# Reading the interface between a minibinder and a Gordonia ABM domain

The target was an ABM domain-containing protein from Gordonia, and the binder was a helical miniprotein of 82 residues.

Target sequence: MNENEIVMIATFPNIPEENVAAFTAAVAESLDAVRTEKGNLQYDWFMDDDRSRCVVLERYRDAAAVVEHVGNVAEVLPRLAQLGGGVEIDVLGTLPADLHAALESRVRAIHGLVAGK

Starting binder sequence: GFEERVEEFREALRRHLPPSKVDEVEFLVRSVARAARSSDPREEIKIMYHLVAYVLREEGVSEEGVEEVLDALIDVIKVVLS

Predicted starting complex, target first:
Amino acid sequence: MNENEIVMIATFPNIPEENVAAFTAAVAESLDAVRTEKGNLQYDWFMDDDRSRCVVLERYRDAAAVVEHVGNVAEVLPRLAQLGGGVEIDVLGTLPADLHAALESRVRAIHGLVAGK
Amino acid sequence: GFEERVEEFREALRRHLPPSKVDEVEFLVRSVARAARSSDPREEIKIMYHLVAYVLREEGVSEEGVEEVLDALIDVIKVVLS
């Protein structure tokens, strides 16, 4: 990944069976909300076999792309979290300190790049 | 209304930022309306407020300028939450 790119791994750790349909609809809404984001380079949603847990792989060109994305999903993300047992976000790469501070309630951990191919 | 408060906010931005950055920050301010419709509006609006501050500081706006712009943002937030 490029030096300025920021990867986010968002986890919705517990989707009760009664919430699966609403959660899945909100995923489609999220994909709609981000379709104009040129700096959103990857936005892939994964579920386990029993659809009780969801992991999202997100890759952003830079910090400005992250800012745009947070604004775009401001309505739908809290609903996904409510349906999916909260949201836990881990960052891979470098998140500027001031941006981390602005998102501190949402970011669980940051892991910097130490090696790659 | 909302559009009038956003225009006042744009005027504050123009005193501190180049045109391309004014548009970027205005996008975030309009995201405040999305945040207000969310299931956790106070938390989402708080995040938007801090993102505006982040962008201003990245552009080198003085703390006095940041306060001026954030005060105008508060007026937008009041309309959205009223």

The site on the target was largely helical. One stretch, from Ala63 to Gln82, offered small and nonpolar residues such as Val67, Val70, Gly71, Ala74 and Pro78, interspersed with the polar Glu68, Asn72 and Glu75. A second stretch supplied Asp98, Leu99, Ala102, Ser105 and Arg106. The starting binder laid its helix 2 along the first stretch, while its helix 3 reached both.

Every structure and outcome described here was computed, not measured. Each mutant was built on and compared with the baseline, meaning the best design up to that point.

## 1. p.Met48Ile

The edit p.Met48Ile, in binder helix 3, was predicted to be neutral. Methionine had rested against target Val70, Gly71 and Ala74, whereas the shorter, branched isoleucine only grazed Ala74. That packing apparently mattered little in the starting design, and Met48 was retained.

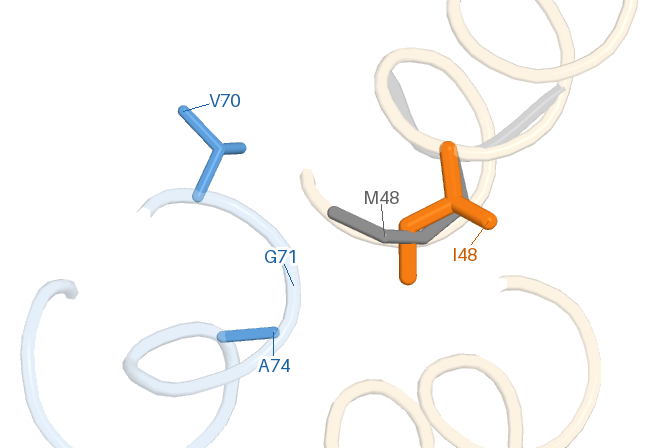
The p.Met48Ile edit beside target Val70, Gly71 and Ala74, with the old side chain in gray, the new one in orange and target residues in blue. Here and below, any dashes link polar atoms that lie close in one sampled model; the description keeps to bonds found in a majority of the models.

## 2. p.Leu51Ile

With p.Leu51Ile, also in helix 3, predicted affinity rose sharply. Leucine had touched target Val67 and Val70, but isoleucine met Ala102 instead. Binder Leu28 also left Val67, Ser31 lost its hydrogen bond to the Gly71 backbone, and Arg37 stopped packing against Glu75.

The two isomers are similarly hydrophobic, so the likely cause was shape: branching nearer the backbone may have seated the helix better. The lost contacts alone would not have suggested a gain. This mutant became the baseline.

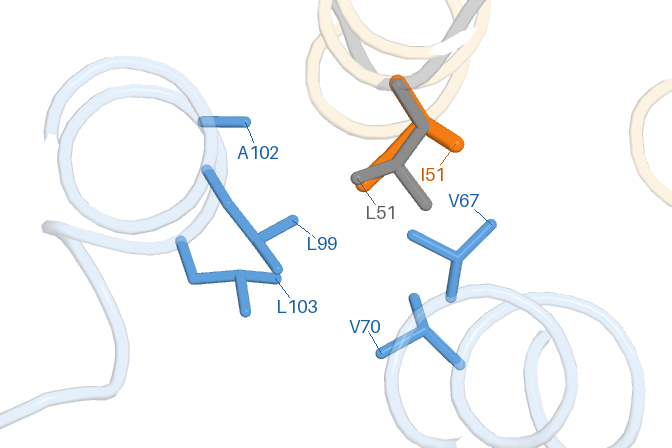
The p.Leu51Ile edit among target Val67, Val70, Leu99, Ala102 and Leu103.

## 3. p.Phe27Leu

The helix 2 edit p.Phe27Leu left predicted affinity about level. In this baseline, phenylalanine merely brushed target Gly71 and Asn72, and leucine made no lasting contact. There was probably little to lose by removing the ring. The baseline was unchanged.

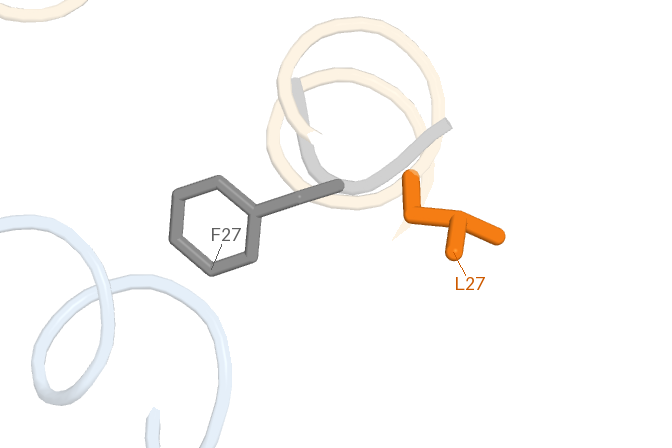
The p.Phe27Leu edit, with the old binder laid onto the new pose and no target residue near enough to draw.

## 4. p.Asp40Leu

In the loop between binder helices 2 and 3, p.Asp40Leu brought a large predicted loss. Aspartate had no persistent contact with the target, while leucine packed against target Pro78, so the contacts did not explain the result. Aspartate often stabilizes turns and the starts of helices, and it may have served the binder's own fold. Asp40 stayed.

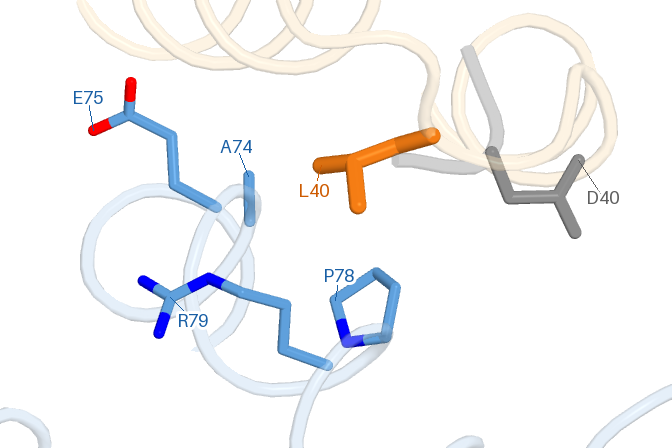
The p.Asp40Leu edit near target Ala74, Glu75, Pro78 and Arg79.

## 5. p.Ser38Leu + p.Glu44Asp

Together, p.Ser38Leu + p.Glu44Asp were predicted to be neutral. Position 38, in helix 2, made no stable target contact as either residue. In helix 3, Glu44 had packed against target Pro78 and formed a salt bridge with Arg106, and the shorter aspartate did neither. Either those contacts were dispensable or the edits offset each other. Neither edit was kept.

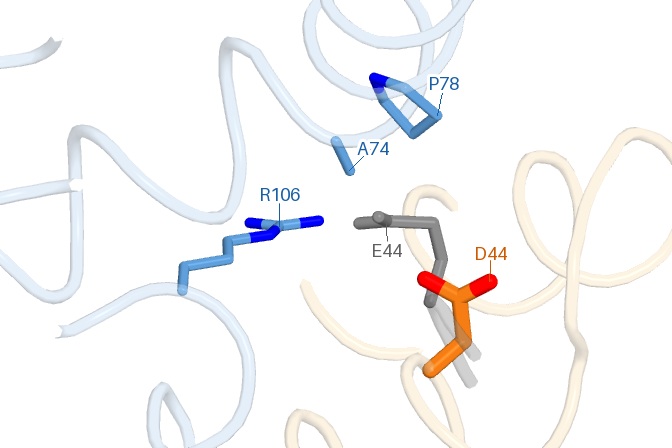
The p.Glu44Asp edit with target Ala74, Pro78 and Arg106.

## 6. p.Phe27His

The edit p.Phe27His was expected to help. Where phenylalanine had skimmed target Gly71 and Asn72, histidine packed against Asn72 and hydrogen-bonded to it. Binder Ser31 also recovered its bond to the Gly71 backbone. A polar ring plausibly suited the asparagine amide, since neither phenylalanine nor leucine has a side chain that can make such a bond. His27 joined the baseline.

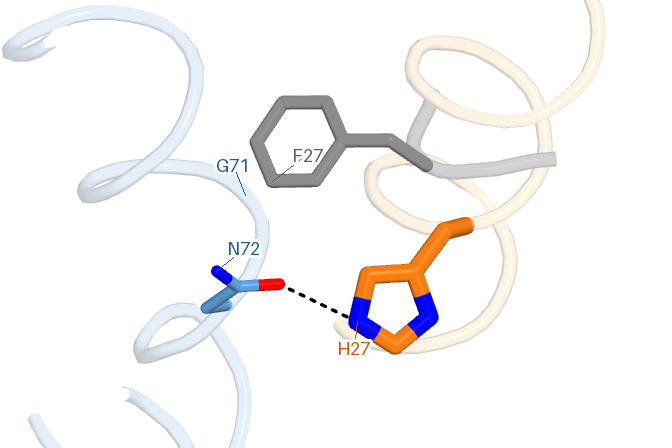
The p.Phe27His edit beside target Gly71 and Asn72, with the old binder laid onto the new pose.

## 7. p.Val55Met

Predicted affinity was lower with p.Val55Met, in helix 3. Methionine packed against target Val67, which valine had scarcely reached. Elsewhere, binder Ala35 met Ala74, Ser39 met Pro78, and Lys46 formed a salt bridge with Glu104. However, binder Glu24 lost its hold on Glu68, and His27 lost its bond to Asn72. The longer side chain may have tilted the binder away from those partners. Val55 was retained.

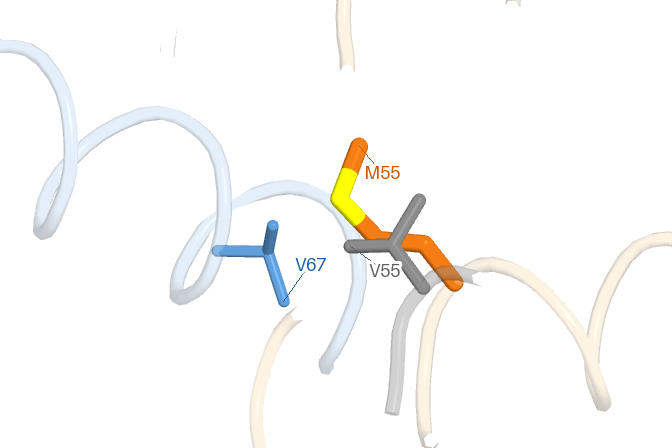
The p.Val55Met edit next to target Val67.

## 8. p.Ser39Asp

The loop edit p.Ser39Asp was predicted to be strongly deleterious. Serine had lightly touched target Pro78 and Gln82, and aspartate kept only a faint contact with Gln82. So small a change in contacts hardly accounted for the result. One possibility was that a charge sat poorly beside the nonpolar proline ring, with no salt bridge to compensate. The edit was discarded.

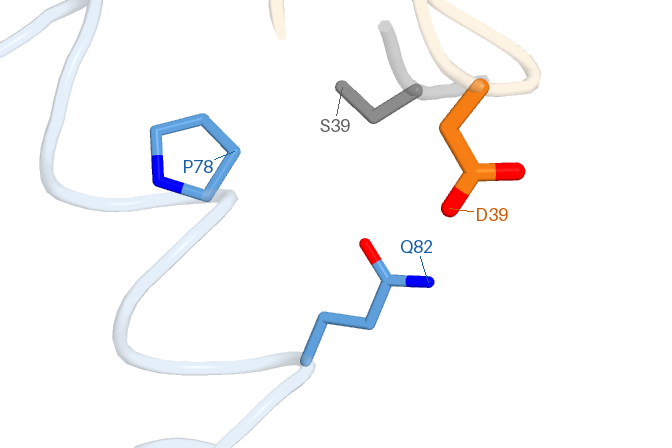
The p.Ser39Asp edit near target Pro78 and Gln82.

## 9. p.Glu24Leu

In helix 2, p.Glu24Leu made no appreciable difference to predicted affinity. Glutamate had packed against target Glu68 and hydrogen-bonded to its backbone, and leucine preserved just the packing. The bond may have been worth little, or its loss may have been balanced by removing an acid from beside another acid. The baseline stood.

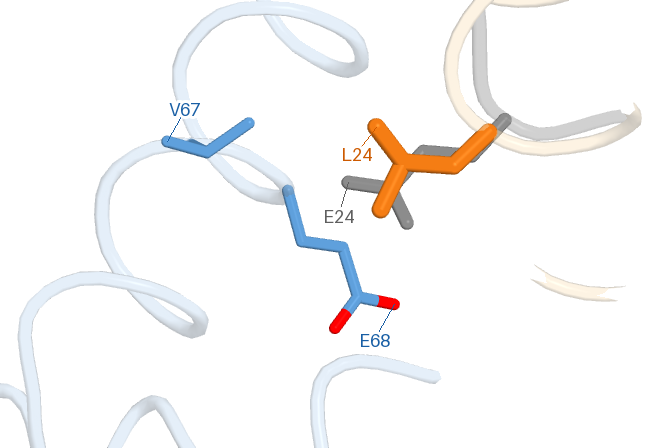
The p.Glu24Leu edit with target Val67 and Glu68.

## 10. p.His50Gly

A predicted gain followed p.His50Gly, in helix 3. Histidine had lain against target Ala102, which glycine only just touched, and binder Tyr54 gained a contact with Pro96. Glycine usually weakens a helix, but removing the ring may have let this one settle more comfortably against the target. Gly50 was carried forward.

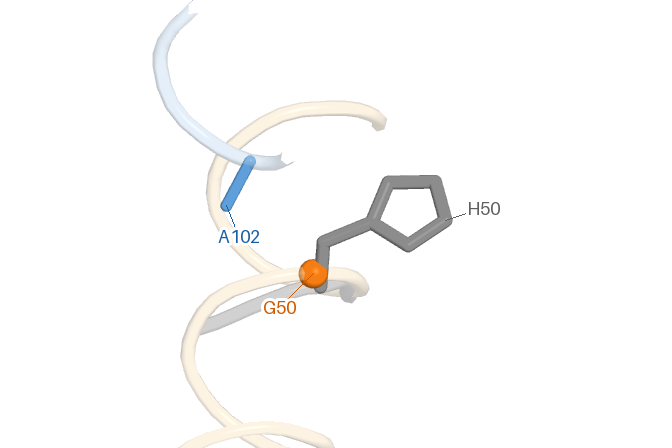
The p.His50Gly edit opposite target Ala102.

## 11. p.Glu44Lys + p.Ile47Trp

Predicted affinity fell steeply with p.Glu44Lys + p.Ile47Trp, both in helix 3. Lysine gave up Glu44's packing against target Pro78 and replaced the Arg106 salt bridge with a pairing of positive charges. Ile47 had leaned on Arg106, whereas tryptophan reached Val70, Ala74 and Leu103 and hydrogen-bonded to the Ala102 backbone.

Binder Ala35, Tyr54 and Arg57 gained contacts with Ala74, Ala63 and Asp98, respectively, but Glu24 left Glu68 and His27 stopped packing against Asn72. Repulsion and displacement by the bulky ring were both plausible, and the pair could not distinguish them. Both edits were dropped.

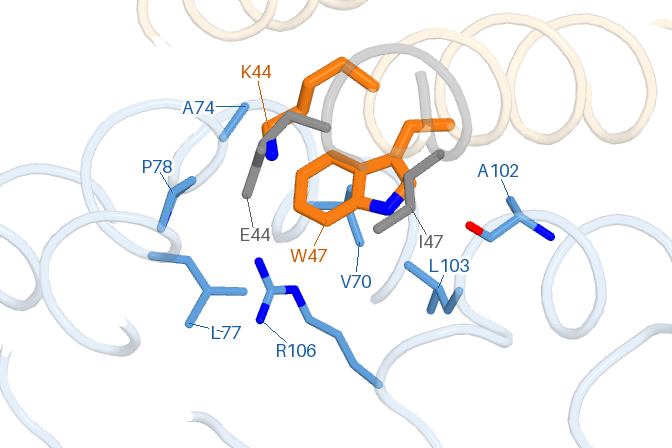
The p.Glu44Lys + p.Ile47Trp edits among target Val70, Ala74, Leu77, Pro78, Ala102, Leu103 and Arg106.

## 12. p.Glu24Tyr + p.Ser39Val

The pair p.Glu24Tyr + p.Ser39Val was predicted to be beneficial. Glu24 had engaged only target Glu68. Tyrosine spread across Val67, Glu68 and Gly71 and hydrogen-bonded to the Val67 backbone. In the loop, valine turned serine's glancing contacts with Pro78 and Gln82 into packing.

Binder Ser31 gained contacts with Ala74 and Glu75, and Ile51 with Val70, while His27 left Asn72 and Leu28 left Gly71. A broad ring with a hydroxyl seemed suited to the shallow helical surface, as did a compact hydrophobe to the proline, but neither edit could be credited alone. Both entered the baseline.

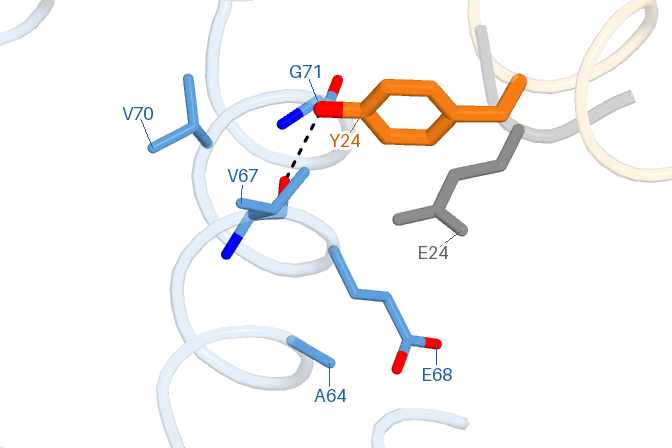
The p.Glu24Tyr edit with target Ala64, Val67, Glu68, Val70 and Gly71.

## 13. p.Ala35Phe + p.Glu44Gln

Combining p.Ala35Phe + p.Glu44Gln gave a large predicted loss, and the complex could not be modelled with confidence. In the baseline, Ala35 of helix 2 sat against target Glu75, and Glu44 engaged Pro78 and Arg106. Phenylalanine may have been too large for alanine's space, and neutral glutamine cannot form a salt bridge. Without a reliable structure, both explanations remained conjecture. Neither edit was adopted.

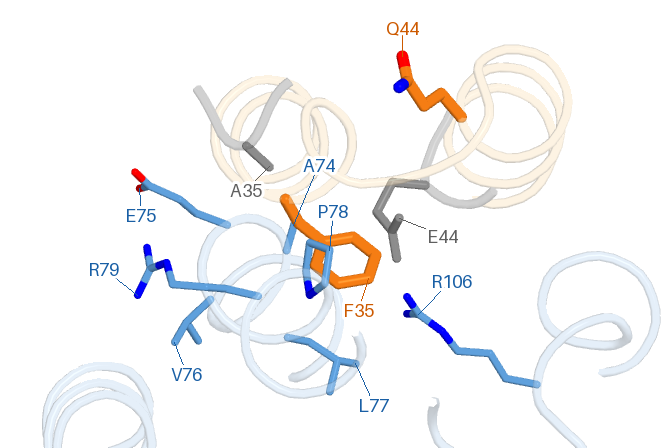
The p.Ala35Phe + p.Glu44Gln mutant laid onto the baseline pose, near target Ala74, Glu75, Pro78 and Arg106.

## 14. p.Ile51Arg

The edit p.Ile51Arg was expected to hurt badly, and it left the binder's placement uncertain. Isoleucine had nestled between target Val70 and Ala102. Arginine's contacts could not be established, but a long, charged side chain would probably be hard to accommodate between these nonpolar residues. Ile51 remained.

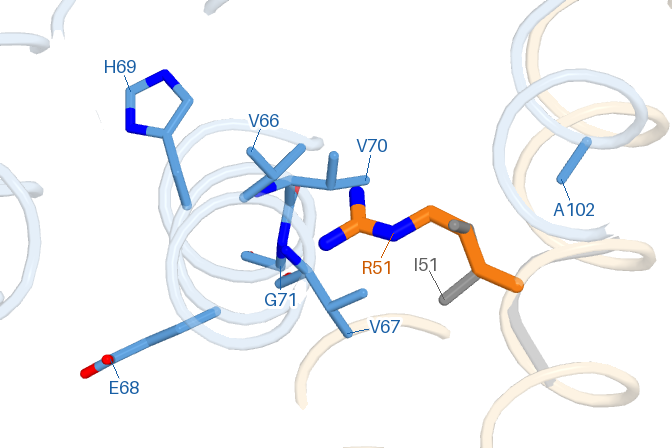
The p.Ile51Arg mutant laid onto the baseline pose, near target Val67, Val70, Gly71 and Ala102.

## 15. p.Val39Leu

Predicted affinity was much lower with p.Val39Leu. Valine had packed against target Pro78 and Gln82, but leucine kept only Pro78. Farther away, binder Tyr24 lost its packing against Val67 and Gly71, along with its backbone hydrogen bond. Binder Leu28 met Val67, and Tyr54 met Ala63 and bonded to the Ala64 backbone. The larger loop residue seemed to have shifted the whole binder, suggesting that size mattered here as well as hydrophobicity. Val39 was kept.

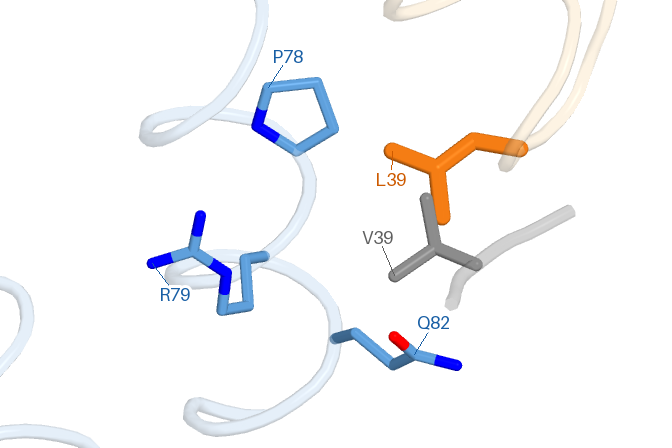
The p.Val39Leu edit beside target Pro78, Arg79 and Gln82.

## 16. p.Glu44Asp

On its own, p.Glu44Asp was predicted to be neutral. This time aspartate preserved both the packing against target Pro78 and the salt bridge with Arg106, and binder Ala35 gained a contact with Pro78. Either acid thus appeared acceptable, although mutant 5 cautioned against treating the bridge as essential. The baseline kept Glu44.

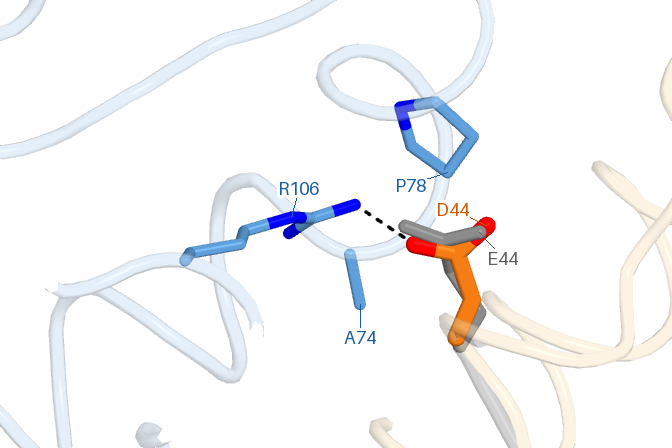
The p.Glu44Asp edit near target Ala74, Pro78 and Arg106.

## 17. p.Tyr54Phe + p.Val55Ala

In helix 3, p.Tyr54Phe + p.Val55Ala produced a predicted loss. Phenylalanine kept tyrosine's packing against target Val67, Asp98 and Leu99, while alanine lost valine's marginal contact with Val67. These modest changes did not reveal whether the missing hydroxyl or the smaller residue at 55 was responsible. Neither edit was retained.

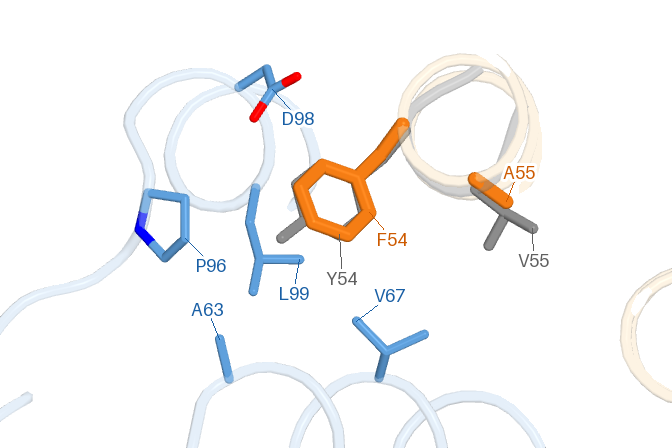
The p.Tyr54Phe + p.Val55Ala edits with target Ala63, Val67, Pro96, Asp98 and Leu99.

## What the target wants from a binder

The best design was mutant 12, carrying p.Glu24Tyr + p.Phe27His + p.Ser39Val + p.His50Gly + p.Leu51Ile. Its predicted affinity was far higher than that of the starting binder, and its interface was modelled with confidence.

Final binder sequence: GFEERVEEFREALRRHLPPSKVDYVEHLVRSVARAARSVDPREEIKIMYGIVAYVLREEGVSEEGVEEVLDALIDVIKVVLS

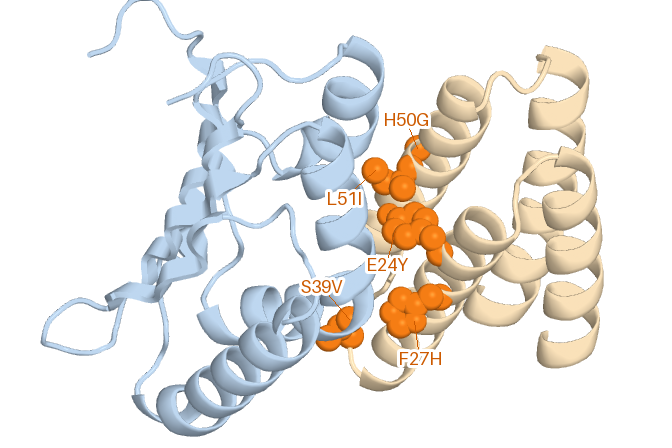
The final complex, with the target in pale blue, the binder in pale orange and side chains that differ from the start as orange spheres.

At the center, the predictions favored a branched hydrophobe, binder Ile51, between target Val70 and Ala102, with minimal bulk at neighboring position 50. Binder Tyr54 covered target Val67, Asp98 and Leu99, and Val55 was best left beside it. At the ends, they favored the combination of Tyr24, an aromatic hydrogen-bond donor over target Val67 to Gly71, and compact Val39 against Pro78 and Gln82. His27 was favored when introduced, although it no longer made steady target contact in the final design.

Charged partners completed the modelled interface. Binder Arg34 formed a salt bridge with target Glu75, with small Ser31 and Ala35 packed alongside. Binder Glu43 and Glu44 paired with Arg106, Ile47 lay against that arginine, and Glu43 also bonded to Ser105. Either acid served at 44, whereas positions 31, 34 and 43 were never varied.

The predictions argued against arginine at 51, aspartate or leucine at 39, leucine at 40 and methionine at 55. They also disfavored large aromatics at 35 or 47 combined with loss of the acid at 44, though those effects were never separated. Throughout, they favored side chains that fitted the available space, and added contacts alone were a poor guide to improvement.